# Supplementary Note: Sequence variants of an 81-residue minibinder against an OmpR/PhoB-type domain

The surface covered by the binder was a mixed one: an exposed aromatic and aliphatic patch on a target helix, ringed by basic side chains, with an acidic residue at one edge. The target was an OmpR/PhoB-type domain-containing protein from Bacillota; domains of this family typically bind DNA. Every structure and every verdict on binding below was computed, not measured.

Target sequence: MKELLARIRAMTRETTAGQDSILRVGNVRLNRATNELSSPDGSFHLTNKEFQMMEYLMSHPKHLISTERFMEKIWGFDSKAEINVVWVYISYLRKKLEALDADVQIKAARNAGYFLEVKA

Starting binder sequence: DSSSSESGAELYRMAKEAFKKNPDKADAFDAFIEIFRSGDIDSDDDSAFAEALDKAADITEEEGFDDEELTLLFRYVKAQQ

Predicted structure:
Amino acid sequence: MKELLARIRAMTRETTAGQDSILRVGNVRLNRATNELSSPDGSFHLTNKEFQMMEYLMSHPKHLISTERFMEKIWGFDSKAEINVVWVYISYLRKKLEALDADVQIKAARNAGYFLEVKA
Amino acid sequence: DSSSSESGAELYRMAKEAFKKNPDKADAFDAFIEIFRSGDIDSDDDSAFAEALDKAADITEEEGFDDEELTLLFRYVKAQQ
């Protein structure tokens, strides 16, 4: 009755491809396998939406991502959430970056969106 | 649009009903609207707005507001403008 293959696969297929799963910008790392945002000073486990937003920003450093694009990609095309919710999640990420003593910051481009850049 | 015709009074009642069994969220809702009482919330790059948003985000993160609750908060604040 036991499905031996399923049990073995579950235990052995979890690969820690840490190098391939790690995004880095400045002194900050995002682990895609664990949803951890870290720096030499500490780490946070990100919620699902925080993770997706931070991954998007870190995958495209210095690239402007519109608030509408965040809403569409993270909340979905037909989401009923107010677009201002994006601003709240950006604030959550900014506070975590401050707590990590990060050398990156999330900048706002007036009435357009956000981008990630190295401060120094 | 008039199809989003929820009045401020109706939105306030919806919020109080949604948080009726959670007094910490009800208090957080009142604190949230006070942060934005005199502010314009249509811009994300005004420094005063950014400070207000940081305070509001502290409140909503601490109390664990979900996206529907956050949406209700912003709809109410927008209805007051």
């Amino acid at each position: 009755m036991k499905e031996l293959l399923a049990r073995i696969r579950a235990m052995t297929r979890e690969t820690t491809a840490g190098q391939d799963s790690i995004l880095r910008v400045g002194n900050v790392r995002l682990n895609r396998a664990t949803n951890e945002l870290s720096s030499p000073d500490g780490s946070f486990h990100l919620t699902n939406k925080e993770f997706q937003m931070m991954e998007y920003l870190m995958s495209h450093p210095k690239h402007l991502i519109s608030t509408e694009r965040f809403m569409e990609k993270i909340w979905g095309f037909d989401s009923k959430a107010e677009i201002n919710v994006v601003w709240v999640y950006i604030s959550y990420l900014r506070k975590k970056l401050e707590a990590l003593d990060a050398d990156v910051q999330i900048k706002a481009a007036r009435n357009a969106g956000y981008f990630l850049e190295v401060k120094a | 649009d008039s199809s989003s015709s929820e009045s401020g009074a109706e939105l306030y009642r919806m919020a109080k009903e949604a948080f009726k069994k959670n007094p910490d969220k009800a208090d957080a809702f009142d604190a949230f609207i006070e942060i934005f009482r005199s502010g314009d919330i249509d811009s994300d790059d005004d420094s005063a707005f950014a400070e207000a948003l940081d305070k509001a985000a502290d409140i909503t993160e601490e109390e664990g507001f979900d996206d529907e609750e956050l949406t209700l908060l912003f709809r109410y604040v927008k209805a007051q403008q």

On the target, Trp87 and Val88 formed the centre of the patch, with Tyr92 further along the same helix. Lys49, Lys95, Lys96 and Arg110 supplied positive charge, and Glu82 negative charge. The binder met this surface mainly with its third and fourth helices. Its Phe49 and Leu53 packed on Trp87, its Asp58 and Glu61 paired with Lys95 and Lys96, and its Asp67 paired with Lys49.

## 1. Ala50→Trp and Leu70→Ile

Binder residue 50, on helix 3, had no steady target contact as Ala. Leu70, on helix 4, packed on target Val85. Applied to this binder, the two edits yielded a much tighter predicted binder of the target, and both were carried forward. Trp50 now packed on Trp87, Ile90 and Tyr114, while Ile70 reached Val88 as well as Val85. The large aromatic side chain probably filled space that Ala had left open, although the edits were not tested separately.

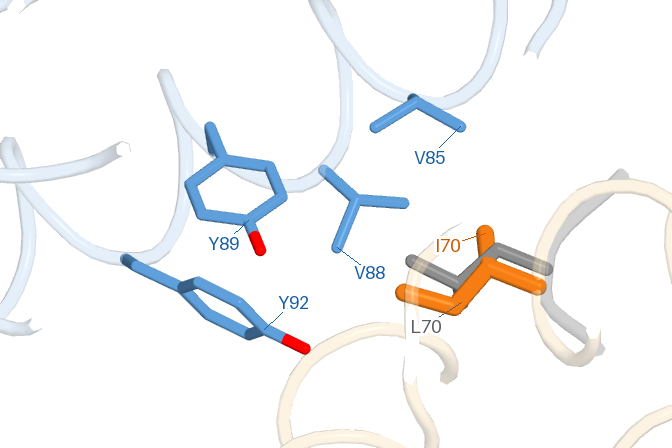
Leu70→Ile near target Val85, Val88, Tyr89 and Tyr92, with the old side chain in gray, the new one in orange and the target's residues in blue. Dashes in these pictures mark polar contacts in a single prediction; only those that persist from model to model count as bonds in the text.

## 2. Trp50→Gln, Asp54→Ser, Thr60→Leu and Glu61→Val

All four positions lay on helix 3. Trp50 packed on Trp87, Ile90 and Tyr114; Asp54 hydrogen-bonded to Ser91 and packed on Lys95; Thr60 hydrogen-bonded to Tyr92; and Glu61 formed a salt bridge with Lys96. Adding these edits was predicted to make binding much weaker, and the running best stood. The variant's pose was too uncertain for new contacts to be read. A likely factor was the joint loss of aromatic surface and negative charge, but the edits could not be ranked.

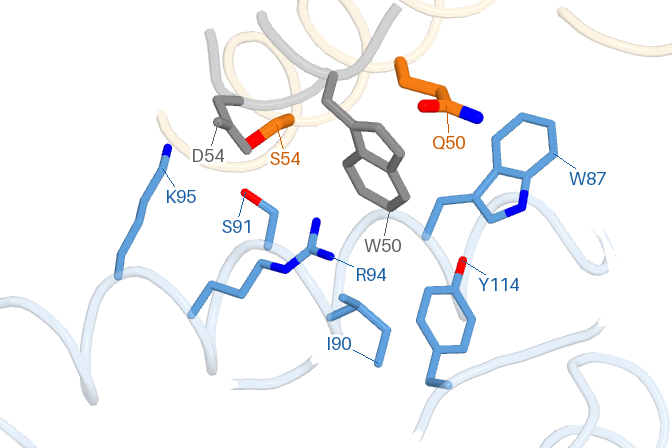
Trp50→Gln and Asp54→Ser, laid onto the earlier design's pose, near target Trp87, Ile90, Ser91, Arg94, Lys95 and Tyr114.

## 3. Asp1→Ser, Ser2→Asn and Ile41→Leu

Residues 1 and 2, at the binder's N-terminus, and Ile41, in a loop, all lacked steady target contacts. As a variant of the running best, this was predicted to be a stronger binder of the target, and all three edits were carried forward. Leu41 now packed on Trp87, whereas residues 1 and 2 still touched nothing steadily. The added nonpolar contact may explain the gain, though the terminal edits were never separated from it.

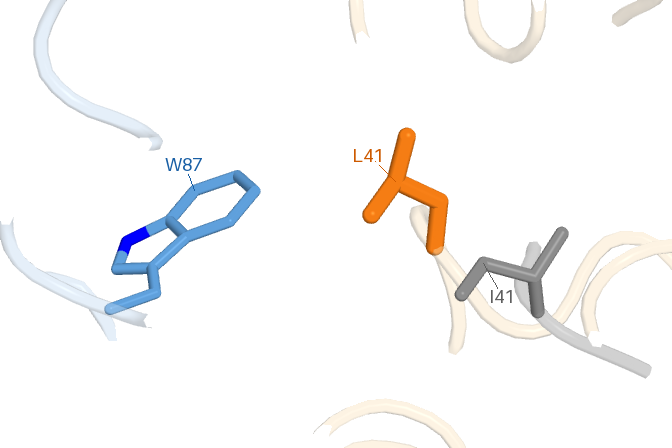
Ile41→Leu near target Trp87.

## 4. Leu53→Met, Asp67→Ala, Glu68→Lys and Arg75→Glu

Leu53 packed on Trp87. On helix 4, Asp67 formed a salt bridge with Lys49 and hydrogen bonds to Trp75 and Tyr89, Glu68 made slight contact with Lys80, and Arg75 packed on Glu82. Applied together, the edits yielded a much looser predicted binder, and the running best was kept. Met53 still packed on Trp87, but Ala67 kept only faint contacts, Lys68 had none that were steady, and Glu75 sat near Glu82. Lost polar contacts at 67 and like charges at 75 were both plausible causes.

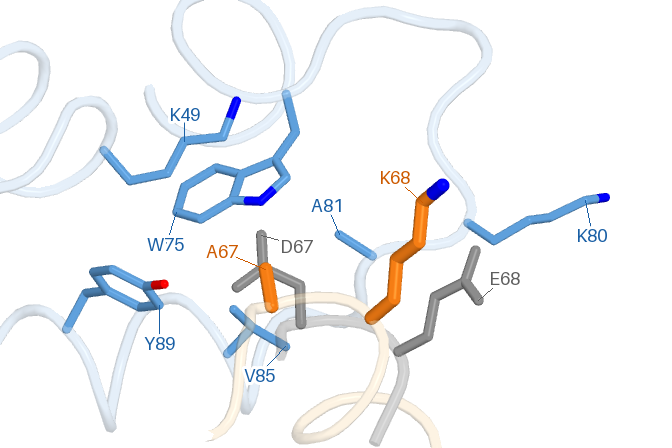
Asp67→Ala and Glu68→Lys near target Lys49, Trp75, Lys80, Ala81, Val85 and Tyr89.

## 5. Asp46→Tyr and Leu53→Ile

Asp46, on helix 3, made only slight contact with target Arg110, while Leu53 packed on Trp87. Adding both edits was predicted to make binding much weaker, so neither was retained. No dependable placement of the variant emerged. Tyr46 removed a negative charge near a basic residue, which may have mattered, but this pairing alone could not say which edit did the harm.

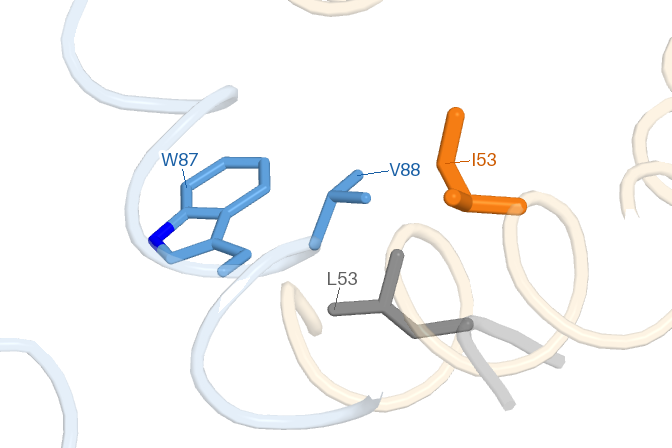
Leu53→Ile, laid onto the earlier design's pose, near target Trp87 and Val88.

## 6. Leu41→Ala, Phe74→Ile and Arg75→Leu

Leu41 packed on Trp87, Phe74 on Asn84 and Val88, and Arg75 on Glu82. As a variant of the running best, this was predicted to be a much weaker binder, and the running best did not change. Ala41 lost its contact, Ile74 kept only Asn84, and Leu75 still packed on Glu82. Elsewhere, Trp50 no longer packed on Ile90, although Asp46 and Lys78 gained salt bridges with Arg110 and Glu82. The smaller nonpolar surface at 41 and 74 probably outweighed those gains.

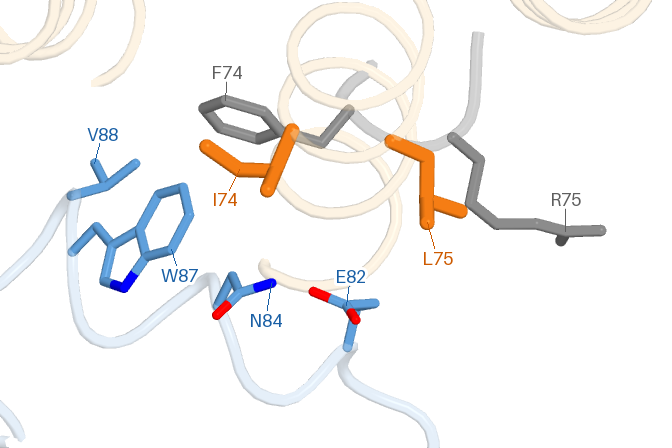
Phe74→Ile and Arg75→Leu near target Glu82, Asn84, Trp87 and Val88.

## 7. Asp44→Glu, Ala57→Leu and Asp67→His

Asp44, in a loop, grazed Arg110; Ala57 packed on Tyr92; and Asp67 held its salt bridge with Lys49 and hydrogen bonds to Trp75 and Tyr89. Applied to this binder, the edits yielded a much looser predicted binder and were dropped. The new side chains could not be located with confidence. Loss of the negative charge facing Lys49 was one likely contributor, with the bulkier residue 57 also under suspicion.

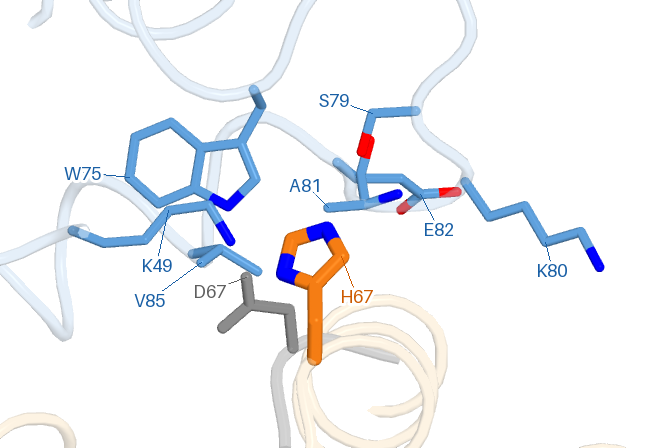
Asp67→His, laid onto the earlier design's pose, near target Lys49, Trp75, Ser79, Lys80, Ala81, Glu82 and Val85.

## 8. Glu68→Asp and Phe74→His

Both residues lay on helix 4. Glu68 made slight contact with Lys80, and Phe74 packed on Asn84 and Val88. Adding these edits was predicted to make binding much weaker, and the running best remained in place. The model offered no trustworthy pose. Since Glu68→Asp preserved the charge, the more polar His beside Val88 was the likelier problem, though not a proven one.

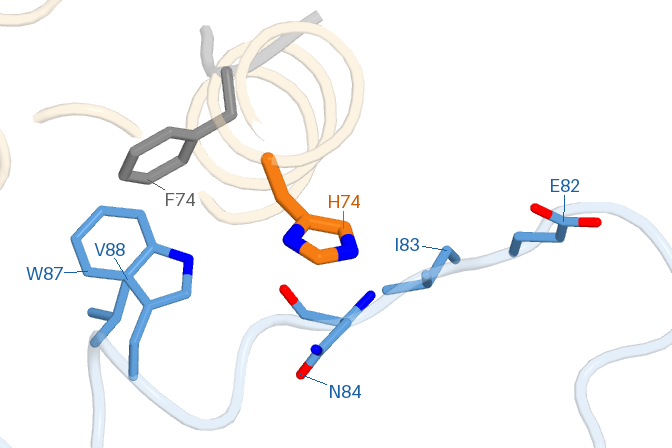
Phe74→His near target Glu82, Ile83, Asn84, Trp87 and Val88.

## 9. Asp58→Lys and Glu68→Leu

Asp58, on helix 3, formed a salt bridge with Lys95, and Glu68 lightly touched Lys80. As a variant of the running best, this was predicted to be a much weaker binder, and it was not adopted. Lys58 had no steady target contact, while Leu68 packed on Lys80. Replacing an attractive charge pair with two positive charges probably cost more than the new packing returned.

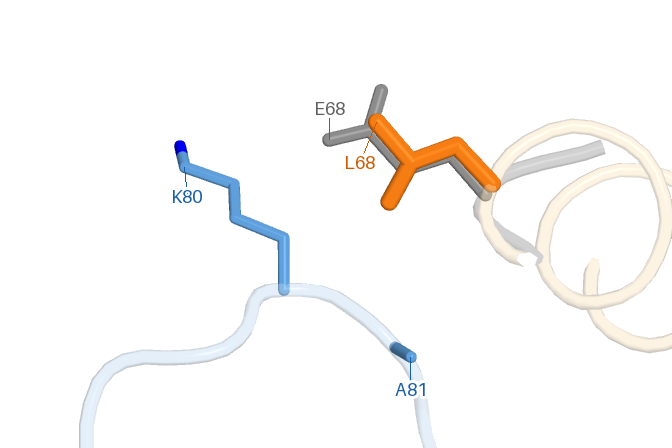
Glu68→Leu near target Lys80 and Ala81.

## 10. Asp44→Met, Phe49→Leu, Ala57→Met and Phe74→Met

Asp44 grazed Arg110, Phe49 packed on Trp87, Ala57 on Tyr92, and Phe74 on Asn84 and Val88. Applied together, the edits yielded a much looser predicted binder, and the running best was unchanged. The complex was not resolved reliably. All the replacements were nonpolar, so greasiness alone did not suffice; the loss of two aromatic rings may have contributed.

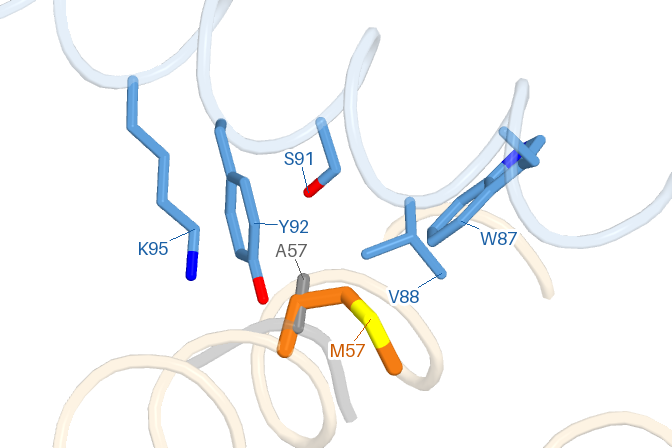
Ala57→Met near target Trp87, Val88, Ser91, Tyr92 and Lys95.

## 11. Ser3→Phe, Asn22→Ser, Ile33→Val and Leu53→Ile

Residues 3, 22 and 33 had no steady target contact, while Leu53 packed on Trp87. Adding these edits was predicted to make binding tighter, and all four were carried forward. Ile53 still packed on Trp87, the other three remained without steady contact, and Asp46 gained a salt bridge with Arg110. That charge pair may have helped, but the contacts did not show which edit was responsible.

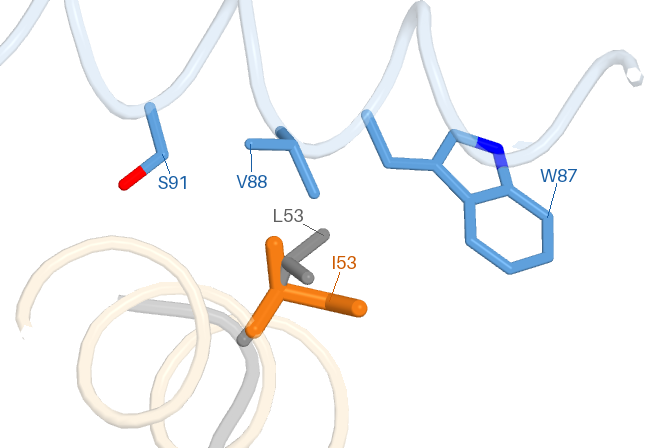
Leu53→Ile near target Trp87, Val88 and Ser91.

## 12. Asp46→Tyr and Thr60→Val

Asp46 now held its salt bridge with Arg110, and Thr60 hydrogen-bonded to Tyr92. As a variant of the running best, this was predicted to be a much weaker binder, so both original residues stayed. No firm pose was available. Each edit removed a polar group from a polar contact, which fitted the result without dividing the blame.

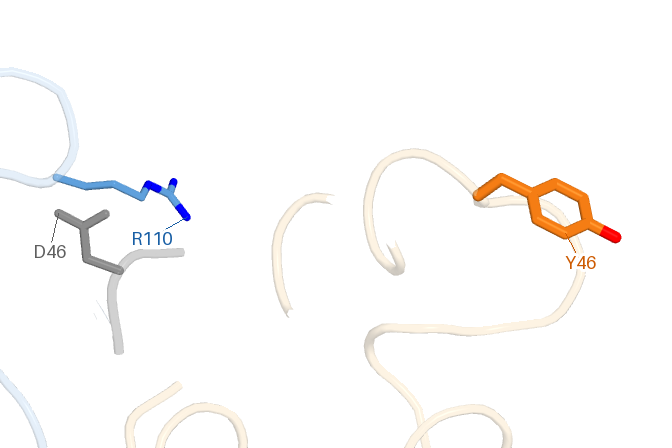
Asp46→Tyr, laid onto the earlier design's pose, near target Arg110.

## 13. Phe49→Tyr, Lys55→Tyr, Asp58→Val and Arg75→Ser

Phe49 packed on Trp87 and Arg110, Lys55 made slight contact with Lys95, Asp58 paired with Lys95, and Arg75 paired with Glu82. Applied to this binder, the edits yielded a much looser predicted binder, and the running best was retained. New contacts could not be assigned. The loss of two salt bridges was a reasonable explanation, but Tyr49 could not be cleared.

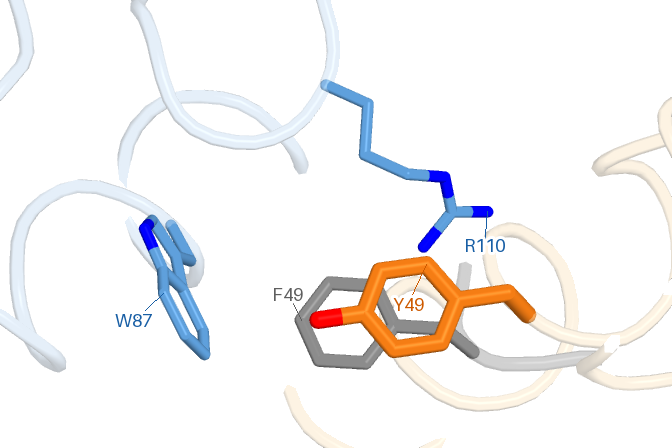
Phe49→Tyr near target Trp87 and Arg110.

## 14. Ala31→Arg, Ser38→Gly and Asp46→Tyr

Ala31, on helix 2, and Ser38, in a loop, had no steady target contact; Asp46 formed its salt bridge with Arg110. Adding these edits was predicted to make binding much weaker, and none was kept. The variant's position on the target remained unclear. Loss of the charge pair was the most direct explanation, although the two remote edits might have disturbed the binder itself.

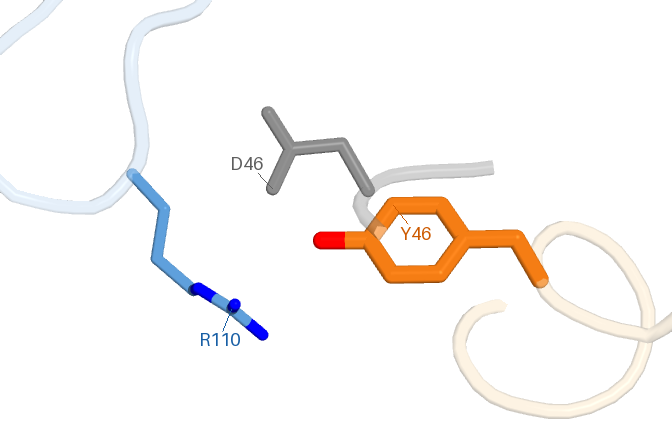
Asp46→Tyr, laid onto the earlier design's pose, near target Arg110.

## 15. Phe49→Tyr, Trp50→Val, Asp67→Trp and Phe74→Tyr

Phe49 packed on Trp87 and Arg110; Trp50 on Trp87, Ile90, Ala108 and Tyr114; and Phe74 on Asn84, Trp87 and Val88. Asp67 kept its salt bridge with Lys49 and hydrogen bonds to Trp75 and Tyr89. As a variant of the running best, this was predicted to be a much weaker binder, and it was set aside. No interface could be read with confidence. Trp67 could not replace the lost negative charge, and Val50 offered far less surface than Trp.

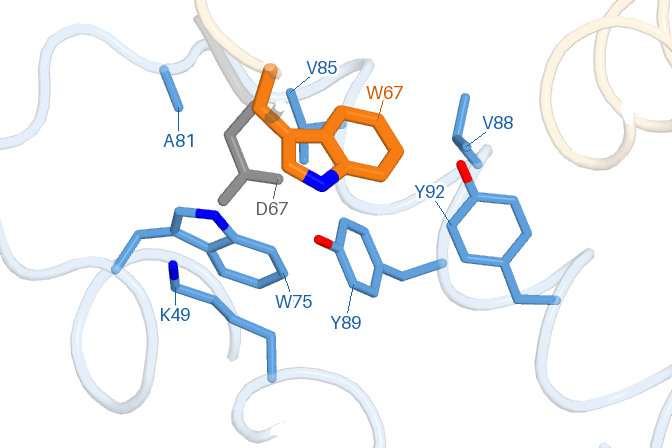
Asp67→Trp, laid onto the earlier design's pose, near target Lys49, Trp75, Ala81, Val85, Val88, Tyr89 and Tyr92.

## 16. Asp44→Gly, Arg75→Glu and Lys78→Leu

Asp44 grazed Arg110, Arg75 formed a salt bridge with Glu82, and Lys78 lightly touched Asn84. Applied together, the edits yielded a much looser predicted binder, and the running best held. Gly44 and Leu78 kept their slight contacts, but Glu75 now lay near Glu82. Ser43 also lost its backbone hydrogen bond to Arg110, and Phe49 its packing there. Like charges at 75 were a probable cause, alongside the weakened contacts at Arg110.

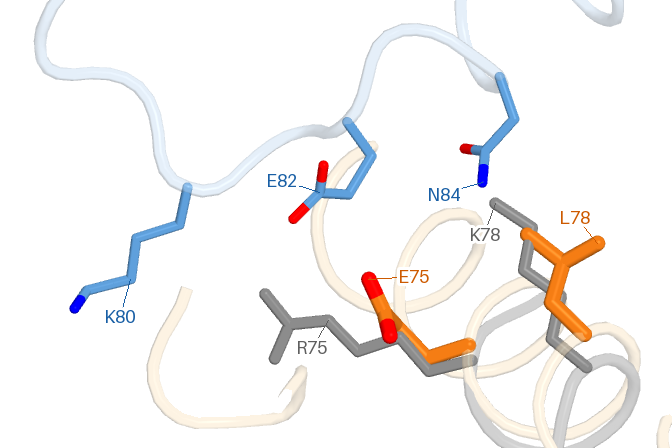
Arg75→Glu and Lys78→Leu near target Lys80, Glu82 and Asn84.

## The final design and what this target wants

The best design overall was the variant from section 11, predicted to bind far more tightly than the starting binder.

Final binder sequence: SNFSSESGAELYRMAKEAFKKSPDKADAFDAFVEIFRSGDLDSDDDSAFWEAIDKAADITEEEGFDDEEITLLFRYVKAQQ

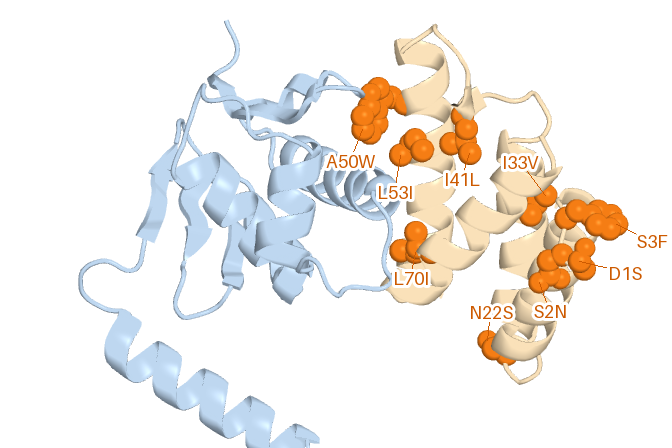
The whole final complex, with the target in pale blue, the binder in pale orange and the side chains that differ from the start as orange spheres.

The predictions favored a nonpolar core over target Trp87, built from binder Leu41, Phe49, Trp50 and Ile53, with Ile70 and Phe74 extending it to Val88. Position 50 favored a large aromatic; Gln and Val appeared only in losing combinations. So did every replacement tried for Phe49 (Leu, Tyr) and Phe74 (Ile, His, Met, Tyr). Position 53 was more forgiving, since Ile appeared in both a losing and a winning variant.

Around that core, charge had to complement the target. Acidic residues suited positions 46, 58, 61 and 67, facing Arg110, Lys95, Lys96 and Lys49 respectively, and Arg suited position 75, facing Glu82. Asp46→Tyr lost in all three combinations that contained it, and Ala, His and Trp all failed at 67. Small Ala57 and polar Thr60, both contacting Tyr92, were also best left alone.

What to avoid, on these predictions, is reversing charge at 58 or 75, trimming the nonpolar core, or trading Asp67 for bulk. Because every variant combined several edits, these remain patterns, not proven effects of single residues.